The starting design is an antibody Fv modelled against a DUF2442 domain-containing protein from Candidatus Accumulibacter, with VH over the target's strands and a loop between them, and VL against a neighbouring helix. Every complex here is a computed model, and every binding outcome is a prediction rather than a measurement.

Target: MESVVRVVPKDGYLLELWFNTGDHRLFDARPYLQKGVFTRLQNVALFKQAYVALDTVCWPGDLDIAPETLFDRSTPLQTD

Starting design: VH: QVQLQQSGSEMARPGASVKLPCKASGDTFSIHSYHWVKQRHGHGPEWIGNIVPVFIVINYAEKFKNKVTLTVDRSSRTVYMHLSRLTSEDSAVYYCTRDSYGMELYYWGQGTSLTVSS VL: DILMTQTPLSLPVSLGDQASISCRSSQNLQLGNGQAFVEWYLQRPGQSPKLLIYKASNRASGVPDRFSGSGSGTDFTLKISRVEAEDLGIYYCFQDFSLPYTFGGGTKLEIK

The two are predicted to dock like this:
Amino acid sequence: MESVVRVVPKDGYLLELWFNTGDHRLFDARPYLQKGVFTRLQNVALFKQAYVALDTVCWPGDLDIAPETLFDRSTPLQTD
Amino acid sequence: QVQLQQSGSEMARPGASVKLPCKASGDTFSIHSYHWVKQRHGHGPEWIGNIVPVFIVINYAEKFKNKVTLTVDRSSRTVYMHLSRLTSEDSAVYYCTRDSYGMELYYWGQGTSLTVSS
Amino acid sequence: DILMTQTPLSLPVSLGDQASISCRSSQNLQLGNGQAFVEWYLQRPGQSPKLLIYKASNRASGVPDRFSGSGSGTDFTLKISRVEAEDLGIYYCFQDFSLPYTFGGGTKLEIK
Repeated sequence: MESVVRVVPKDGYLLELWFNTGDHRLFDARPYLQKGVFTRLQNVALFKQAYVALDTVCWPGDLDIAPETLFDRSTPLQTD
Repeated sequence: QVQLQQSGSEMARPGASVKLPCKASGDTFSIHSYHWVKQRHGHGPEWIGNIVPVFIVINYAEKFKNKVTLTVDRSSRTVYMHLSRLTSEDSAVYYCTRDSYGMELYYWGQGTSLTVSS
Repeated sequence: DILMTQTPLSLPVSLGDQASISCRSSQNLQLGNGQAFVEWYLQRPGQSPKLLIYKASNRASGVPDRFSGSGSGTDFTLKISRVEAEDLGIYYCFQDFSLPYTFGGGTKLEIK
């Protein structure tokens, strides 16, 4: 079961993610910003407050994304 | 060690277009945010927009949406700013910048001086 | 767009003086957790801007401790406790709270 151990929020509503499996992945949050309570994350300052809690990515105000979604909808990060 | 290499000077005629390069070195390329900043002589800087190469995520300040197009060439680790329909008001120094750890404009190129004249 | 208004426009000093530069924003730049999204830059003559302070009060790497940032909400201040010759130039505040990002108009620190 994949869990998030580190997150770095990036410009463009991207999350750089490290999982307990050793996977290093990039997640595009833009599709989620039009949905319900997640529309608050359209504020770039709030989006940049992403942190790891409960084995996943959370934001202030009780927003989170399930770790399975983060893993399944992200792409492996390739070194340039 | 992170470096952003820009051309020193560019000349153009009114009505033409120009493509300003910013070549990044010393770190990873595709996951960072590259911003462009305009500074006319004797004026304060203006944020133009940014590009994140990995998914080609682009934002423009409204003032520049119809003037500027940002592109990237990942193989050469170069971001480009295209300026169209040049006028004398486009004469300025254009800085390329990159973020670091949530500091949006941390690394700075030395700037490209663009002169638009007949 | 968030307007960033700097005062004064010019600040003449003697070396060793304390200097204080103000930046006011047209909108709140602070989240509920207390973080304010304001940066300060110094541009020396003929050079690119250099980051001094980020998130209102944090010194960037290599920045001397005579530089300090403070403020909240819409009012932000940069202080230099003892001005040195290398500190002369134009100071800009910058907000990255919301797009589009915007700069203040600048404050020139110069020898009187």

Numbering is sequential along each chain, and residues without a VH or VL label are the target's. VH Ser33, His35 and Asn50 hydrogen-bond to the loop residue Asp11. The acidic VH Asp99 and Glu104 also lie near it, the latter forming a salt bridge with Lys48. VH Val54 and Phe55 cover Leu26, while VL meets Val44, Ala45 and Gln49. Each step is compared with the reference, the best design up to that point.

The first step changes VH histidine 32 to alanine and VL phenylalanine 97 to tryptophan. The predicted outcome for engagement is a large loss. VH His32 only grazes Lys10 in the reference, whereas VL Phe97 rests on Ala45. The variant cannot be placed reliably, leaving the cause open.

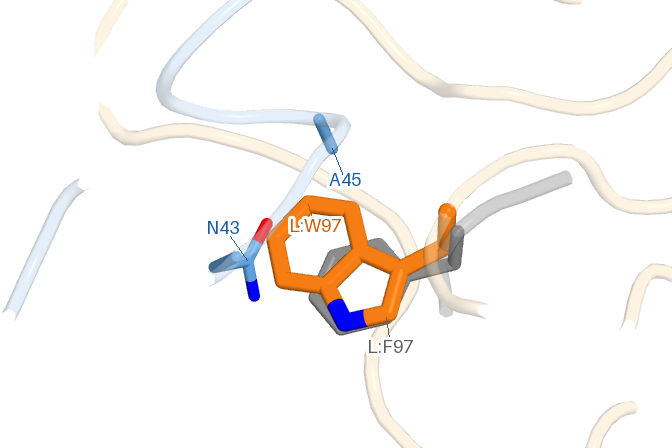
VL phenylalanine 97 to tryptophan near Asn43 and Ala45, with the old side chain gray, the new one orange and target residues blue. Dashes in these pictures mark polar contacts in a single prediction; the text counts only contacts that most of the models share.

For VH valine 52 to isoleucine, valine 57 to arginine and tyrosine 101 to glycine, the computed verdict is strongly unfavorable. The valines originally lie against Asp11 and Gly12, and the tyrosine brushes Arg6. No dependable complex emerges; larger side chains may crowd the loop.

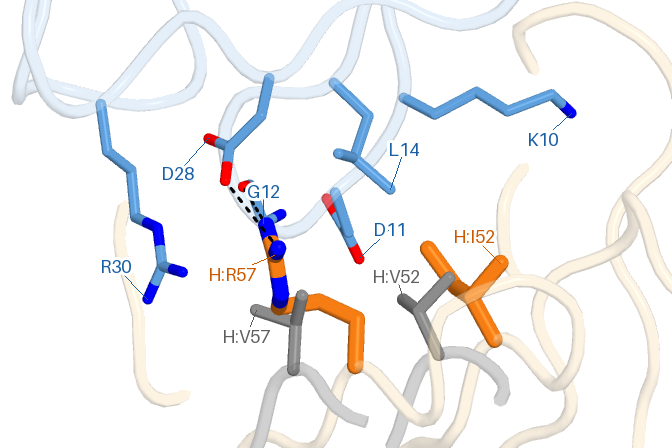
VH valine 57 to arginine and valine 52 to isoleucine near Asp11, Gly12 and Arg30.

With VH phenylalanine 29 to glutamate, VH serine 33 to aspartate and VL asparagine 33 to glycine, predicted binding strength falls far below the reference. The old residues hydrogen-bond to Asp80 (through VH backbone), Asp11 and Gln49, respectively. The new placement is uncertain, but adding acids beside target aspartates plausibly causes repulsion.

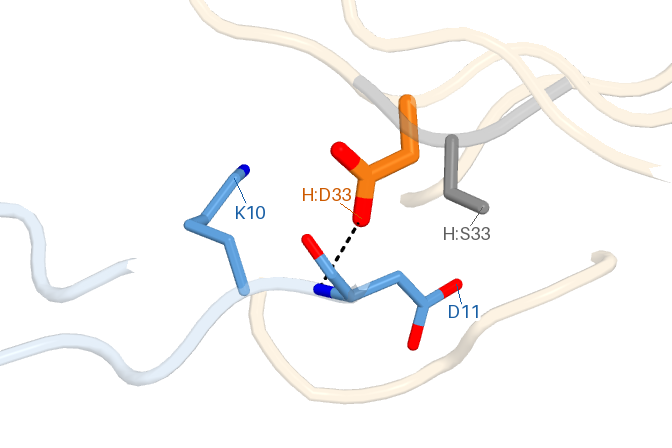
VH serine 33 to aspartate near Lys10 and Asp11.

The variant with VH tyrosine 101 to histidine and VL leucine 99 to lysine is dropped, as it is expected to bind much worse. Again the model finds no convincing arrangement. Lysine may be a poor replacement for leucine against the nonpolar Val44.

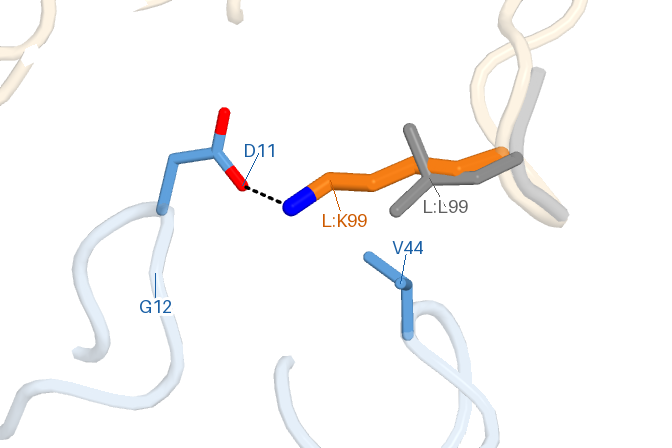
VL leucine 99 to lysine near Asp11, Gly12 and Val44.

Next come VH serine 33 to threonine, phenylalanine 55 to leucine and valine 57 to threonine. This binder is predicted to bind more weakly than the reference. VH Leu55 still covers Leu14 and Leu26, and VH Thr57 still meets Gly12. VH Thr33, however, loses the serine's hydrogen bond to Asp11, a possible cost that new contacts elsewhere do not repay.

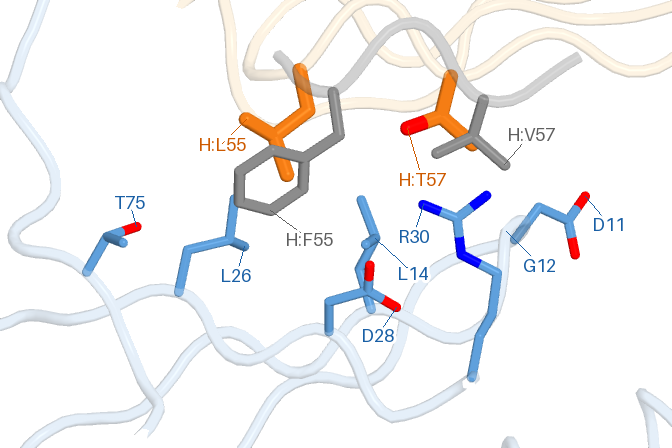
VH phenylalanine 55 to leucine and valine 57 to threonine near Gly12, Leu14 and Leu26.

The modelled outcome of VH asparagine 50 to phenylalanine with VL leucine 99 to isoleucine is an improvement, and both carry forward. VH Phe50 trades a hydrogen bond to Asp11 for packing across Asp11 and Gly12, where glycine's lack of a side chain probably leaves room for a ring. VL Ile99 stays on Val44, and VH Asp99 gains a salt bridge to Lys10.

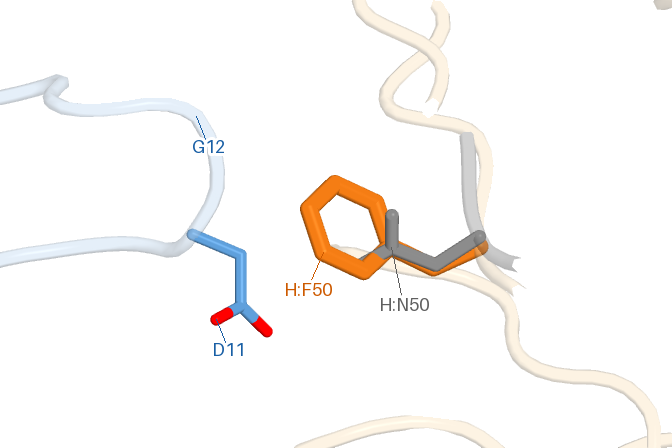
VH asparagine 50 to phenylalanine near Asp11 and Gly12.

For VH valine 54 to leucine, glycine 102 to leucine and glutamate 104 to alanine, the predicted verdict is favorable, and all join the reference. VH Leu54 remains on Leu26, and VH position 102 makes no lasting contact either way. VH Ala104 gives up the Lys48 salt bridge but removes a negative charge near Asp11, perhaps a worthwhile exchange. VH Val52 shifts from Asp11 to Leu14, which VH Val57 now also reaches, and VH Met103 meets Lys48.

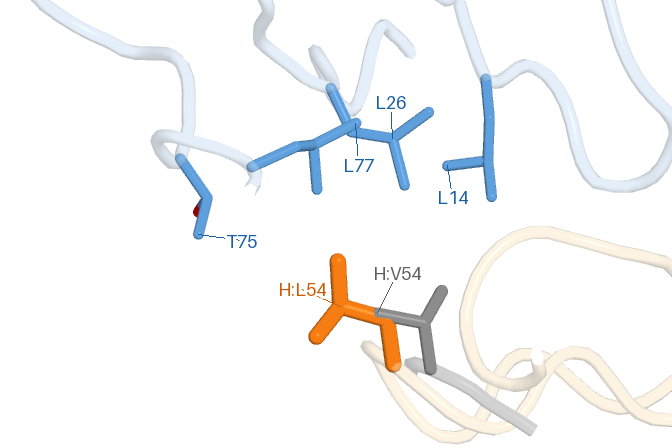
VH valine 54 to leucine near Leu14, Leu26, Thr75 and Leu77.

With VH leucine 54 to phenylalanine and VL serine 98 to methionine, computed binding strength is higher, so this becomes the reference. The ring extends from Leu26 to Thr75 and Leu77, covering more of a largely nonpolar strand surface. That seems the likelier contribution, since VL Met98 only skims Asn43. VL Phe97 loses a backbone hydrogen bond to Ala45.

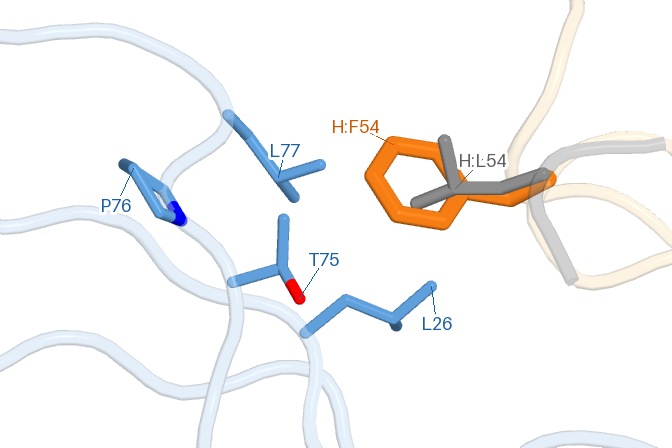
VH leucine 54 to phenylalanine near Leu26, Thr75 and Leu77.

The variant with VH histidine 35 to arginine and VL phenylalanine 37 to tryptophan is set aside for weaker predicted binding. VH Arg35 turns a hydrogen bond with Asp11 into a salt bridge, and VL Asp96 pairs with Lys48. Yet VL position 37 leaves Ala45 for Lys48, and VH Ile31 comes off Lys10 and Leu26. The lost packing may outweigh the new charge pairs.

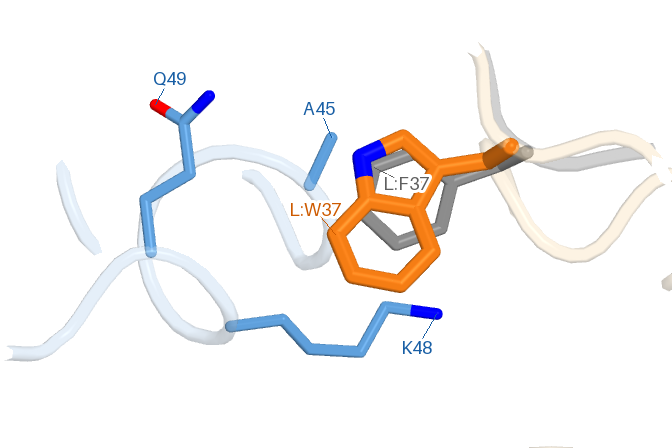
VL phenylalanine 37 to tryptophan near Ala45, Lys48 and Gln49.

Another step changes both VH tyrosine 101 and VL phenylalanine 97 to tryptophan. This binder is expected to bind more weakly. In the current reference, VH Tyr101 lies against Val8 and Glu16 and hydrogen-bonds to the latter; tryptophan keeps none of this. VL Trp97 stays on Ala45, but VL Ile99 loses Val44.

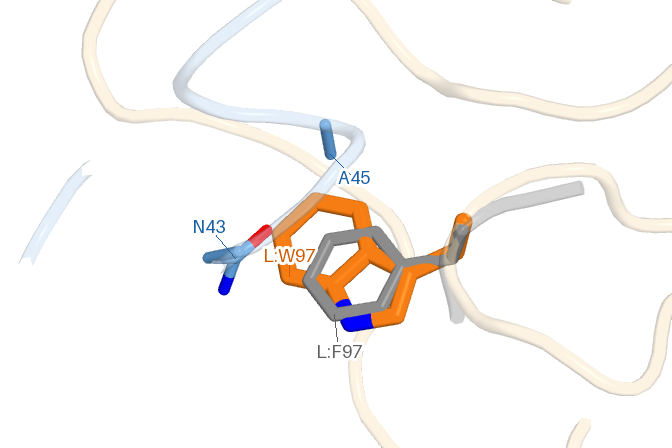
VL phenylalanine 97 to tryptophan near Asn43 and Ala45.

The predicted outcome of VH phenylalanine 54 to proline with VL isoleucine 99 to phenylalanine is a large loss. VL Phe99 still reaches Val44, but proline abandons Leu26, Thr75 and Leu77, and VH Phe55 leaves Asp28. Uncovering that patch, perhaps with a distorted binding loop, is the likelier cause.

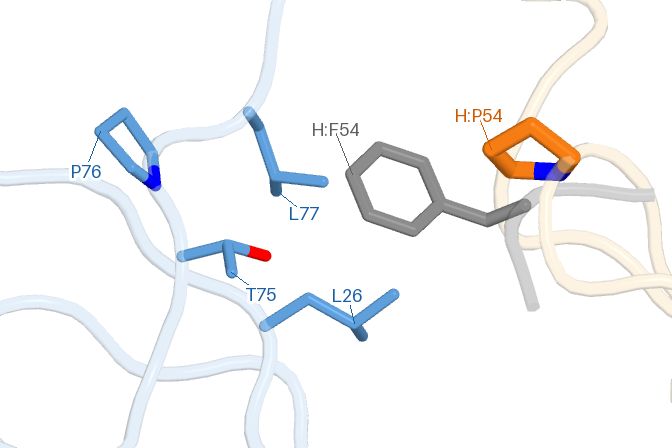
VH phenylalanine 54 to proline near Leu26, Thr75 and Leu77.

For VH aspartate 99 to tyrosine, VL aspartate 96 to valine and VL phenylalanine 97 to methionine, the computed verdict is unfavorable. VH Tyr99 replaces a like charge near Asp11 with packing, VL Met97 keeps Ala45, and VL Val96 loses only a faint touch on Val44. These contacts do not explain the decline.

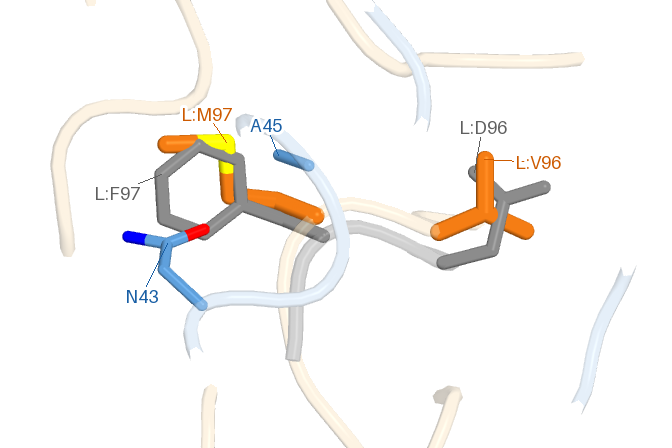
VL phenylalanine 97 to methionine and aspartate 96 to valine near Asn43 and Ala45.

With VL phenylalanine 97 to tyrosine and isoleucine 99 to leucine, predicted binding strength is about level with the reference, which stays. These conservative substitutions preserve packing on Ala45 and Val44. A backbone hydrogen bond from VL Tyr97 to Ala45 brings no evident net gain.

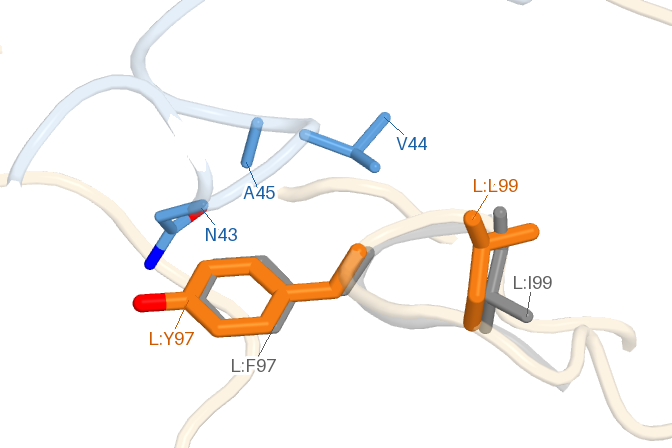
VL phenylalanine 97 to tyrosine and isoleucine 99 to leucine near Val44 and Ala45.

The variant with VH serine 33 to glycine, VH valine 57 to tyrosine and VL leucine 31 to threonine is dropped, being modelled to bind worse. VH Gly33 and VL Tyr101 no longer hydrogen-bond to Asp11, and VH positions 52 and 57 both leave Leu14. VL Thr31 gains a hydrogen bond to Gln49 but loses Leu46, while VL Gln35 loses its own bond to Gln49. Any of these losses could contribute.

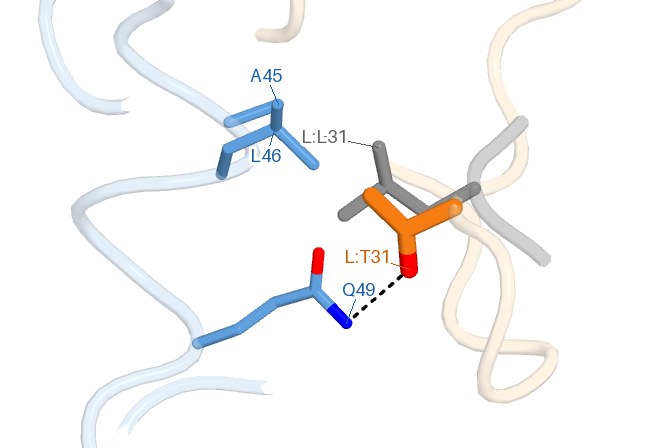
VL leucine 31 to threonine near Ala45, Leu46 and Gln49.

Next are VH isoleucine 31 to threonine and VL isoleucine 99 to tyrosine. This binder is predicted to bind about as strongly as the reference, which is retained. VL Tyr99 keeps Val44, reaches Tyr13, and hydrogen-bonds to Asp11 and the Gly12 backbone. VH Thr31 holds Leu77 but loses Lys10 and Leu26, and VH Tyr101 releases Glu16. Gains and losses may cancel.

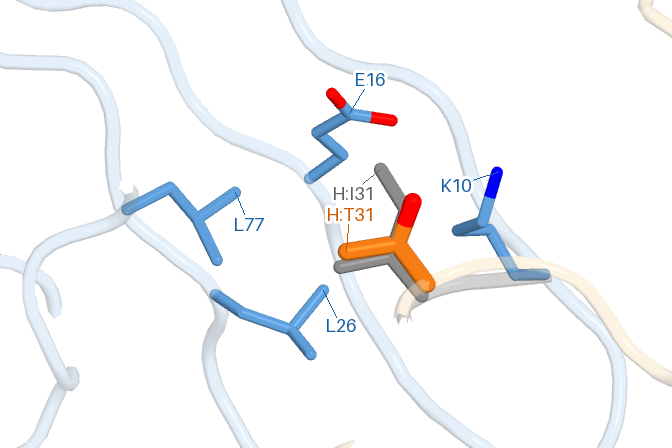
VH isoleucine 31 to threonine near Lys10, Leu26 and Leu77.

The best design is therefore the reference from the eighth step, carrying VH Phe50, Phe54, Leu102 and Ala104 with VL Met98 and Ile99. It is predicted to bind far better than the start, with a confidently modelled interface.

Final design: VH: QVQLQQSGSEMARPGASVKLPCKASGDTFSIHSYHWVKQRHGHGPEWIGFIVPFFIVINYAEKFKNKVTLTVDRSSRTVYMHLSRLTSEDSAVYYCTRDSYLMALYYWGQGTSLTVSS VL: DILMTQTPLSLPVSLGDQASISCRSSQNLQLGNGQAFVEWYLQRPGQSPKLLIYKASNRASGVPDRFSGSGSGTDFTLKISRVEAEDLGIYYCFQDFMIPYTFGGGTKLEIK

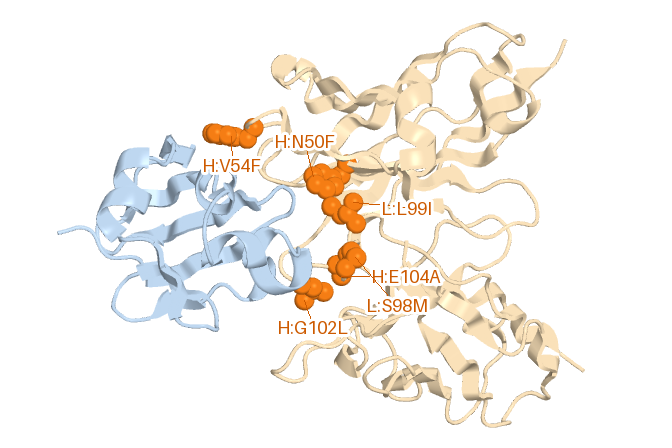
The whole final complex, target pale blue and binder pale orange, with side chains that differ from the start as orange spheres.

Because substitutions came in groups, individual preferences remain inferences. The predictions favor broad hydrophobic cover of Leu14, Leu26, Thr75 and Leu77, with phenylalanines at VH 54 and 55, valines at VH 52 and 57, and isoleucine at VH 31. Around Asp11 they favor neutral hydrogen-bond donors (VH Ser33, VH His35 and VL Tyr101), a ring at VH 50 and alanine in place of the acid at VH 104. VH Tyr101 suits Val8 and Glu16. On the helix, they favor phenylalanine or tyrosine at VL 97 against Ala45, isoleucine or leucine at VL 99 against Val44 (tyrosine also appears tolerated), and amides at VL 33 and 35 for Gln49. They argue against replacing VH Ser33, adding acid near Asp11, proline at VH 54, lysine at VL 99, tryptophan at VL 37, VL 97 or VH 101, and trading established packing for new salt bridges.